# Mutating a minibinder against a DUF3846 domain-containing protein

The target is a DUF3846 domain-containing protein.

Target sequence: MRSLSKQPGEGWKVTEIQNELEPLQRAVGGHLESVSLWADACVLCNEEGRIKGMPYNTTICGVSFVGPILIVGTAGEDFSDLTEQQEHALRAMGVVV

Starting binder: RRLRVDEDVLDAVRRAELREEGRFRYRVIEYTDDDGDEYNIVAFIDEDGNATLYVQLLRPADPDEEPPFGMQTYRVRLAR

This is the structural model for those sequences.
Amino acid sequence: MRSLSKQPGEGWKVTEIQNELEPLQRAVGGHLESVSLWADACVLCNEEGRIKGMPYNTTICGVSFVGPILIVGTAGEDFSDLTEQQEHALRAMGVVV
Amino acid sequence: RRLRVDEDVLDAVRRAELREEGRFRYRVIEYTDDDGDEYNIVAFIDEDGNATLYVQLLRPADPDEEPPFGMQTYRVRLAR
């Protein structure tokens, strides 16, 4: 599954990750939380990242995220590939730098 | 809250400078609607003349209102 990945203190990277709970939870460092970005994309983060004291990562549209995060596509109730057009839109809007 | 994508919006998109990066053809504008809400619009144009618009409310007309998290998407016919 194609995604955008960002670690605290690092830049955004395009990465491939298995669309399964265990790999996704490992990538964010704990229990998975999904925050809708728009109808067909979301931010994945650690549900308990603030309680666990994870470091600040980035702010997206006025919302601060801590710990490792991903941006992925969504299709109904499933996660899906983040398309190259979706990635380009995020960069053009200044969300992903 | 939600931008109404009418012919005035589409005309503004059509007038914006076309940008090309690799295979992507797109336009970027800021648009102020009749209520005074200011939006950022990125429009990606496909080979068939259709476009996908990504729309972010930058600045609500009401200075006490906070911009919402997230963006809206629209699928529109941009070419005649």
């Amino acid at each position: 599954m194609r995604s955008l990945s960002k670690q605290p203190g690092e830049g955004w990277k395009v990465t491939e990750i298995q669309n399964e709970l265990e790999p996704l939870q490992r990538a964010v460092g704990g229990h998975l939380e999904s925050v809708s970005l728009w109808a067909d994309a979301c931010v994945l983060c650690n549900e308990e990242g603030r309680i666990k004291g994870m470091p600040y990562n980035t702010t997206i549209c006025g919302v601060s995220f801590v710990g490792p995060i991903l941006i992925v596509g969504t299709a109904g109730e499933d996660f899906s590939d983040l398309t190259e057009q979706q990635e380009h839109a995020l960069r053009a809007m200044g969300v992903v730098v | 809250r939600r931008l109404r994508v009418d012919e005035d919006v589409l005309d503004a998109v059509r007038r914006a400078e076309l940008r090309e990066e690799g295979r992507f053809r797109y336009r970027v504008i800021e648009y102020t609607d009749d209520d005074g809400d200011e939006y950022n619009i990125v429009a990606f144009i496909d080979e068939d003349g259709n476009a996908t618009l990504y729309v972010q409310l930058l600045r609500p007309a009401d200075p006490d209102e906070e911009p919402p998290f997230g963006m809206q998407t629209y699928r529109v016919r941009l070419a005649r």

None of these binders has been made or assayed, so every structure and binding effect is a prediction.

## Step 1: Tyr39→Trp

What happens when Tyr39, on the binder's third strand, becomes the larger tryptophan?

Prediction: Computed binding is essentially unchanged. Neither ring keeps a steady contact with the target, so the added aromatic surface apparently goes unused. The starting design remains the parent sequence, on which the next mutations are made.

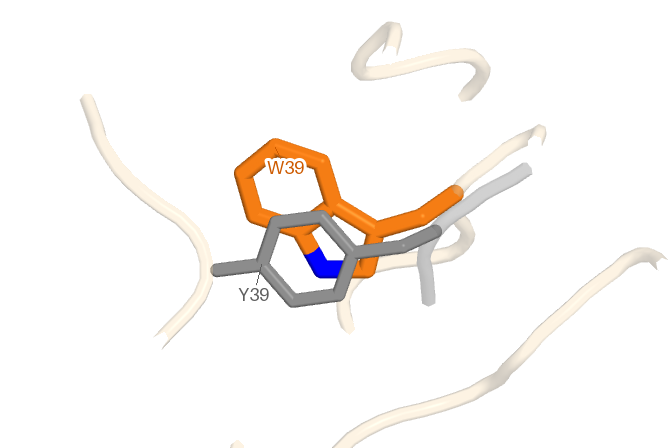
Tyr39→Trp, with the old side chain gray and the new one orange; target residues, blue in close-ups, are too distant to appear here. Only one of the repeated predictions is pictured each time, with dashes for its possible hydrogen bonds; the description keeps to bonds found in a majority of the models.

## Step 2: Glu21→Phe and Val42→Leu

How does the binder fare with more hydrophobic bulk, from Glu21→Phe on strand 1 and Val42→Leu on strand 3?

Prediction: It is a poorer predicted binder, and the parent sequence stands. Glu21 originally hydrogen-bonds to target His88, while Val42 rests against target Ala92 and Met93. The mutant cannot be placed reliably on the target, so its contacts are unknown. Phenylalanine cannot supply that hydrogen bond and leucine may crowd the target helix, but either mutation could be responsible.

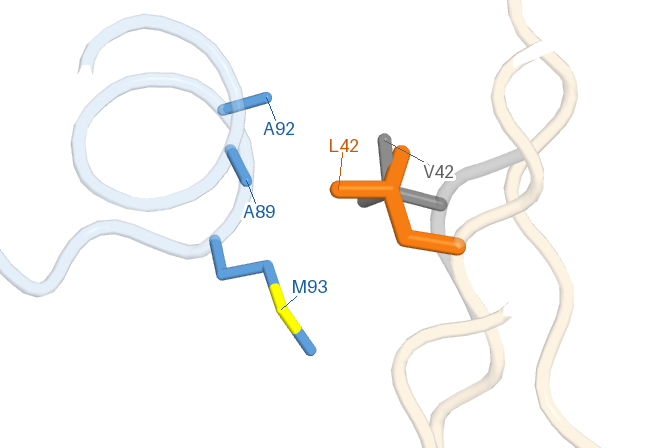
Val42→Leu beside target Ala89, Ala92 and Met93.

## Step 3: Glu30→Ile and Phe44→Tyr

What comes of pairing Glu30→Ile on strand 2 with Phe44→Tyr on strand 3?

Prediction: This design is predicted to bind much better and becomes the parent sequence. Tyr44 keeps the phenylalanine's contacts with target Gln85, His88 and Ala89, and adds hydrogen bonds to the His88 side chain and the backbone of His88 and Ala89. Binder Glu21 loses its packing against His88 but keeps its hydrogen bond.

Position 30 has no steady target contact in either form. The new hydroxyl is therefore the likelier contributor, although the two mutations are not separated.

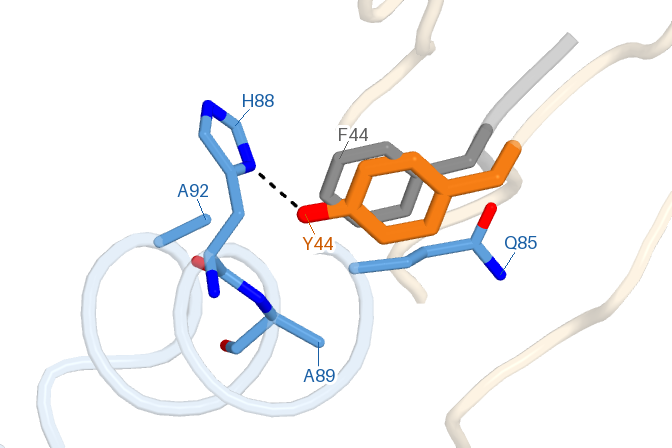
Phe44→Tyr with target Gln85, His88, Ala89 and Ala92.

## Step 4: Glu21→Ser and Phe24→Ser

Suppose binder Glu21 and Phe24, on strands 1 and 2, both shrink to serine. What follows?

Prediction: The pair is computed to be strongly unfavorable and is dropped. Ser21 only grazes target His88, losing the hydrogen bond. Phe24 covers target Glu84, Gln85 and His88, whereas Ser24 reaches only His88. Binder Arg23 also loses its salt bridge to target Glu84, and binder Tyr54 its hydrogen bond to target Gln85, suggesting that the larger side chains steady this whole patch.

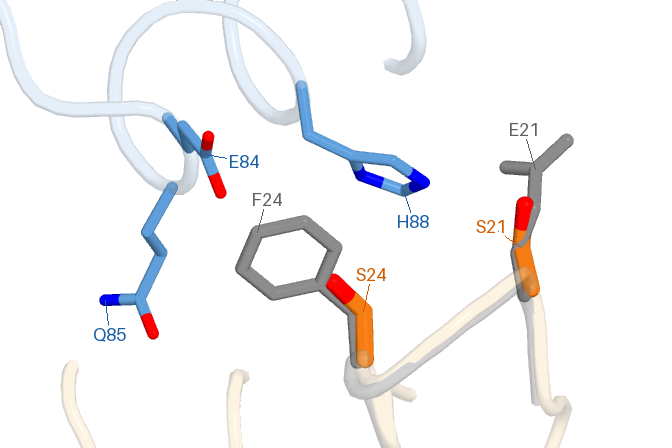
Phe24→Ser and Glu21→Ser near target Glu84, Gln85 and His88.

## Step 5: Phe69→Ile

In a binder loop, Phe69→Ile exchanges one hydrophobic side chain for another. What does the change of shape do?

Prediction: The mutant is predicted to bind worse, so Phe69 stays. Its ring lies in a nonpolar pocket formed by target Val35, Leu37, Ile60, Cys61, Val63 and Phe65. Isoleucine retains only Cys61, Val63 and Phe65, so the shorter, branched side chain seems unable to fill the site.

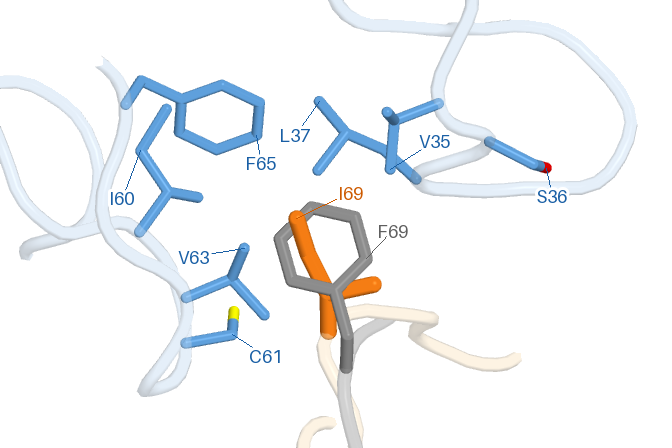
Phe69→Ile among target Val35, Leu37, Ile60, Cys61, Val63 and Phe65.

## Step 6: Pro60→Thr

What if the binder's loop residue Pro60 becomes threonine?

Prediction: The mutation is computed to be favorable and joins the parent sequence. Neither residue has a steady contact with the target, so the contacts do not explain the gain. Removing proline's backbone constraint might let the loop settle differently, but that is conjecture.

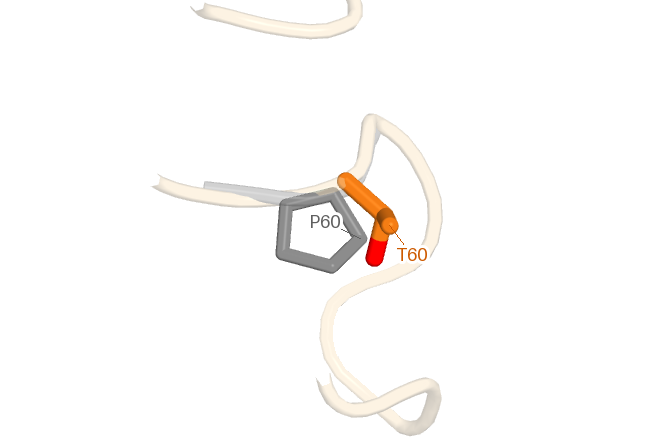
Pro60→Thr, with no target residue near enough to draw.

## Step 7: Tyr44→Trp and Phe69→Trp

How do larger rings fare, with tryptophan replacing both Tyr44 and Phe69 in the binder?

Prediction: The result is a much poorer predicted binder and is set aside. In the parent sequence, Tyr44 hydrogen-bonds to the target helix and Phe69 occupies the nonpolar pocket. No dependable bound arrangement emerges for the mutant. Tryptophan lacks tyrosine's hydroxyl and may be too bulky for either site, though we cannot tell which matters more.

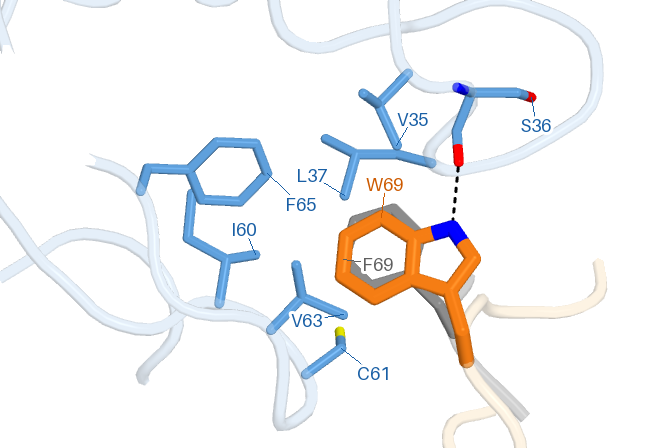
Phe69→Trp with target Val35, Leu37, Ile60, Cys61, Val63 and Phe65.

## Step 8: Val42→Ala and Tyr44→Ala

And if Val42 and Tyr44, neighbors on one face of the binder's third strand, are both trimmed to alanine?

Prediction: This version is predicted to bind worse and is not kept. Ala42 holds target Met93 but loses Ala92. Ala44 touches only target Gln85, with none of tyrosine's hydrogen bonds. Binder Val28 and Asn40 gain contact with target Ala92 and Met93, respectively, which apparently does not make up for the thinner coverage of the helix.

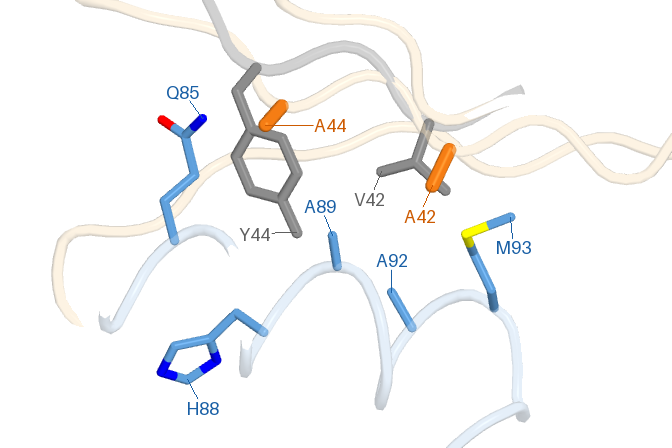
Tyr44→Ala and Val42→Ala facing target Gln85, His88, Ala89, Ala92 and Met93.

## Step 9: Gly70→Thr

What is the effect of giving the binder loop another side chain through Gly70→Thr?

Prediction: It is computed to be unfavorable, and the parent sequence is unchanged. Glycine brushes target Leu37 and Cys61, while threonine makes similarly faint contact with target Ser36 and Leu37. A side chain that branches near the backbone may restrict the loop while offering little in return.

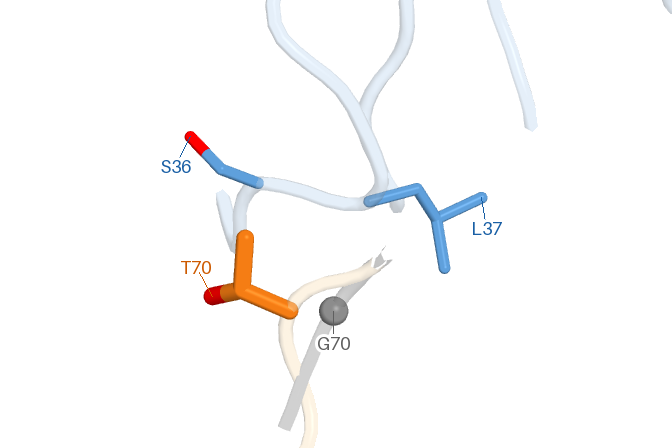
Gly70→Thr next to target Ser36 and Leu37.

## Step 10: Glu66→Arg and Gly70→Arg

What about arginine in that loop, in place of both Glu66 and Gly70?

Prediction: The double mutant is a better predicted binder and becomes the parent sequence. Where glycine made only faint contact, Arg70 hydrogen-bonds to target Ser36 and lies against Ser36 and Trp38. Binder Phe69 gains contact with Ser36 too. Arg66 just skims target Gly62, whereas Glu66 had no steady partner.

Arginine's long stem and polar tip plausibly suit a surface with a ring beside a hydroxyl. The contacts point to position 70, but Arg66 or the shift in charge may also contribute.

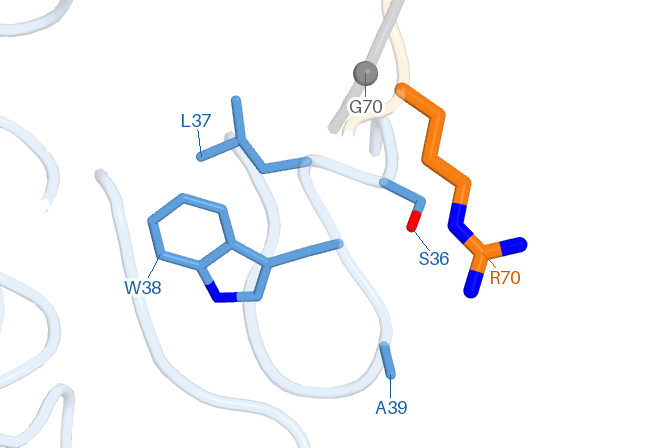
Gly70→Arg alongside target Ser36, Leu37, Trp38 and Ala39.

## Step 11: Asn40→Leu and Arg70→His

Where do Asn40→Leu on strand 3 and Arg70→His in the loop leave the binder?

Prediction: It is predicted to bind much worse, and both mutations are discarded. Leu40 touches target Met93 but cannot reproduce asparagine's hydrogen bond to that residue's backbone. His70 sits loosely by target Ser36 and Leu37, without the Ser36 hydrogen bond or the Trp38 contact. Histidine probably lacks the reach, and the losses at both positions may count.

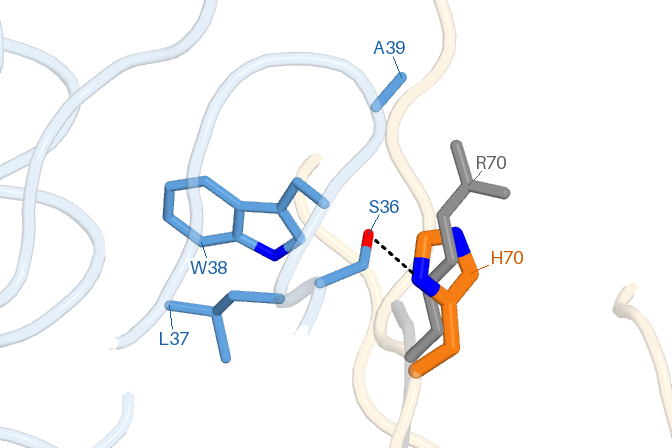
Arg70→His near target Ser36, Leu37, Trp38 and Ala39.

## Step 12: Phe24→His and Tyr44→Met

What should we expect from Phe24→His on strand 2 together with Tyr44→Met on strand 3?

Prediction: The design is predicted to bind about as well as the parent sequence, which is retained. His24 keeps target Glu84 and His88 but loses Gln85. Met44 covers target Gln85, His88 and Ala89 without tyrosine's hydrogen bonds.

Binder Glu21 trades its hydrogen bond to His88 for packing, while binder Tyr26 and Val42 gain contact with target Ala92 and Ala89, respectively. This repacking may offset the losses, so the tyrosine hydroxyl appears dispensable in some settings.

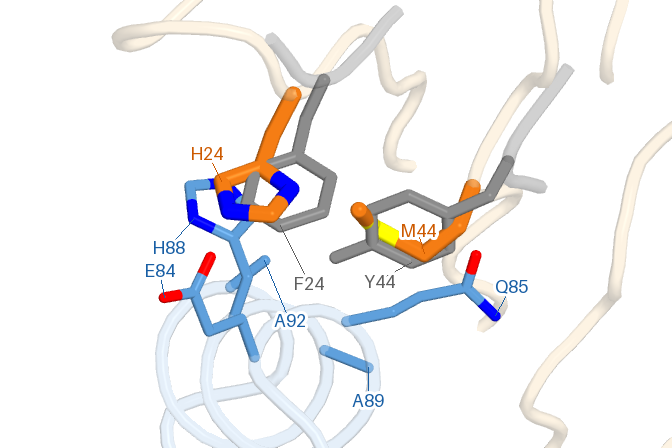
Tyr44→Met and Phe24→His with target Glu84, Gln85, His88, Ala89 and Ala92.

## Step 13: Asn40→His and Phe69→Arg

How does the binder respond to Asn40→His on strand 3 and Phe69→Arg in the loop?

Prediction: These mutations are computed to be highly unfavorable, and neither is kept. His40 contacts target Met93 but loses the backbone hydrogen bond. Of the pocket that surrounded Phe69, Arg69 touches only target Val63. A charge is probably ill suited to this nonpolar site, although the change at position 40 may share the blame.

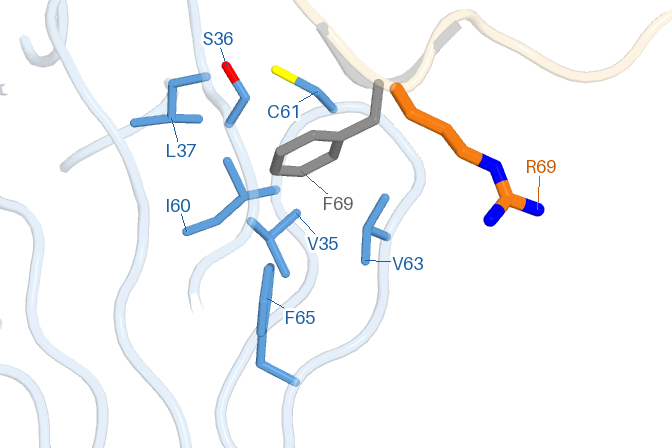
Phe69→Arg with target Val35, Leu37, Ile60, Cys61, Val63 and Phe65.

## Step 14: Glu21→Asp and Arg70→Gly

What if binder Glu21 shortens to aspartate while Arg70 returns to glycine?

Prediction: We get a poorer predicted binder, so the parent sequence holds. Asp21 preserves the hydrogen bond to target His88 and also rests against it. Gly70 gives up arginine's hold on target Ser36 and Trp38, leaving only light contacts, and binder Phe69 loses Serine 36 of the target as a partner. The visible losses center on the loop, making the missing arginine the likelier cause.

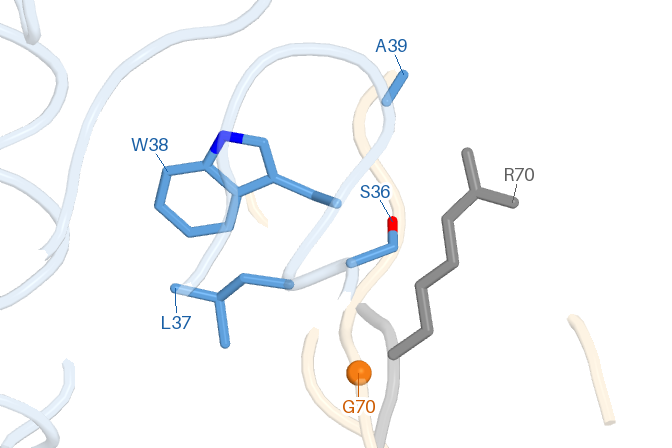
Arg70→Gly beside target Ser36, Leu37, Trp38 and Ala39.

## Step 15: Gln56→Ser and Arg66→Trp

Which way do Gln56→Ser on strand 4 and Arg66→Trp in the loop move the design?

Prediction: It is predicted to bind far worse and is not carried forward. Locally, faint contacts become firmer, with Ser56 against target Met93 and Trp66 against target Gly62. Binder Asn40 also gains packing with Met93. However, binder Tyr44 loses its hydrogen bond to the backbone of target His88, and binder Arg70 leaves target Trp38. The binder may be shifting at the expense of more useful interactions.

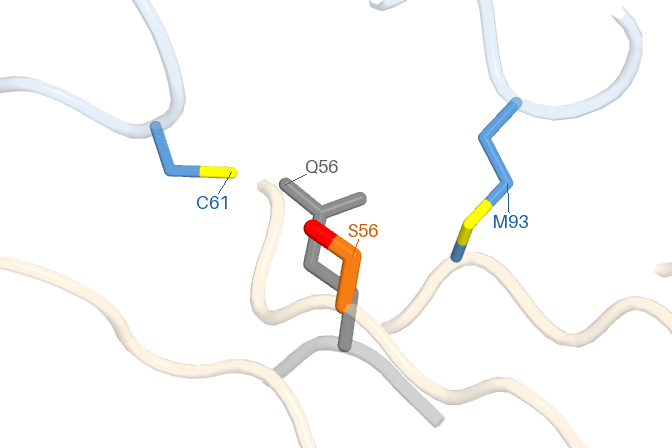
Gln56→Ser near target Cys61 and Met93.

## Step 16: Tyr44→Phe and Thr73→Ser

Tyr44→Phe removes a hydroxyl on strand 3, and Thr73→Ser a methyl on strand 5. What is their combined effect?

Prediction: Together they are computed to be strongly unfavorable, and the parent sequence stays. Phe44 still meets target Gln85, His88 and Ala89, but without hydrogen bonds. Ser73 loses threonine's contact with target Trp38 and only grazes Ala39. Binder Arg70 also loses its hydrogen bond to target Ser36 and its contact with Trp38. Both target patches seem to loosen, so neither mutation can be singled out.

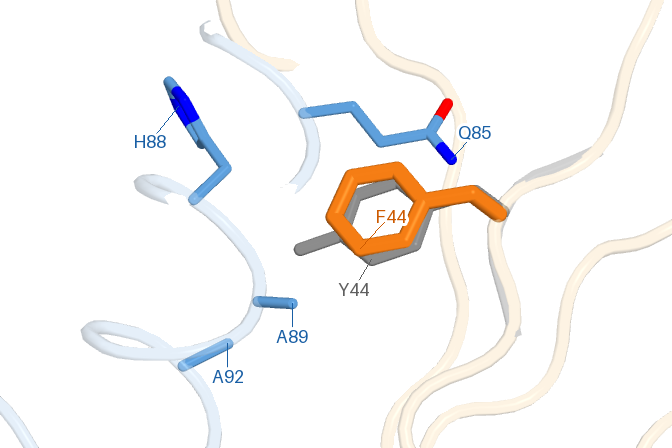
Tyr44→Phe facing target Gln85, His88, Ala89 and Ala92.

## What does this target want from a binder?

The best design comes from step 10 and carries Glu30→Ile, Phe44→Tyr, Pro60→Thr, Glu66→Arg and Gly70→Arg. It is predicted to bind much better than the start, with a confidently modelled interface.

Final binder: RRLRVDEDVLDAVRRAELREEGRFRYRVIIYTDDDGDEYNIVAYIDEDGNATLYVQLLRTADPDERPPFRMQTYRVRLAR

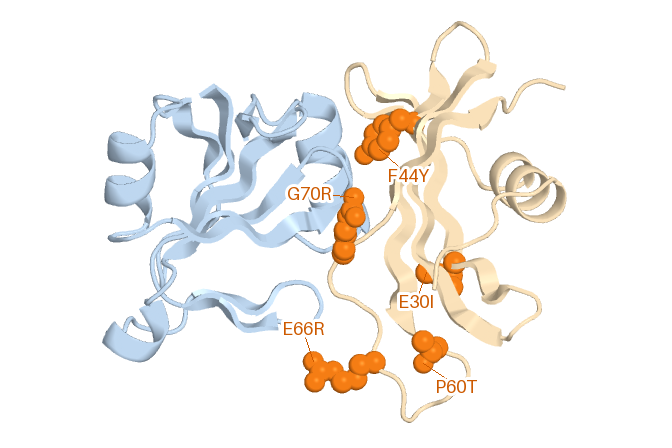
The final complex, with the target pale blue, the binder pale orange and side chains that differ from the start as orange spheres.

At the target's nonpolar pocket, the predictions favor phenylalanine at binder position 69. Isoleucine is a poorer fit, and tryptophan and arginine each belong to a strongly unfavorable pair. Next door, they favor the long, hydrogen-bonding Arg70 over glycine, threonine or histidine. Binder Met71 pairs its backbone with target Leu37 and joins binder Tyr54 and Thr73 around target Trp38.

Along the target helix from Glu84 to Met93, the predictions favor broad packing supported by polar contacts. Binder Phe24, Tyr26, Val42 and Tyr44 cover the surface, while Glu21, Asn40, Tyr44 and Tyr54 provide hydrogen bonds and Arg23 a salt bridge. His24 with Met44 is a comparable alternative.

The predictions disfavor trimming this face to serine or alanine, or adding bulk at the cost of hydrogen bonds. Most of this evidence comes from paired mutations, so it supports these combinations more firmly than any single residue.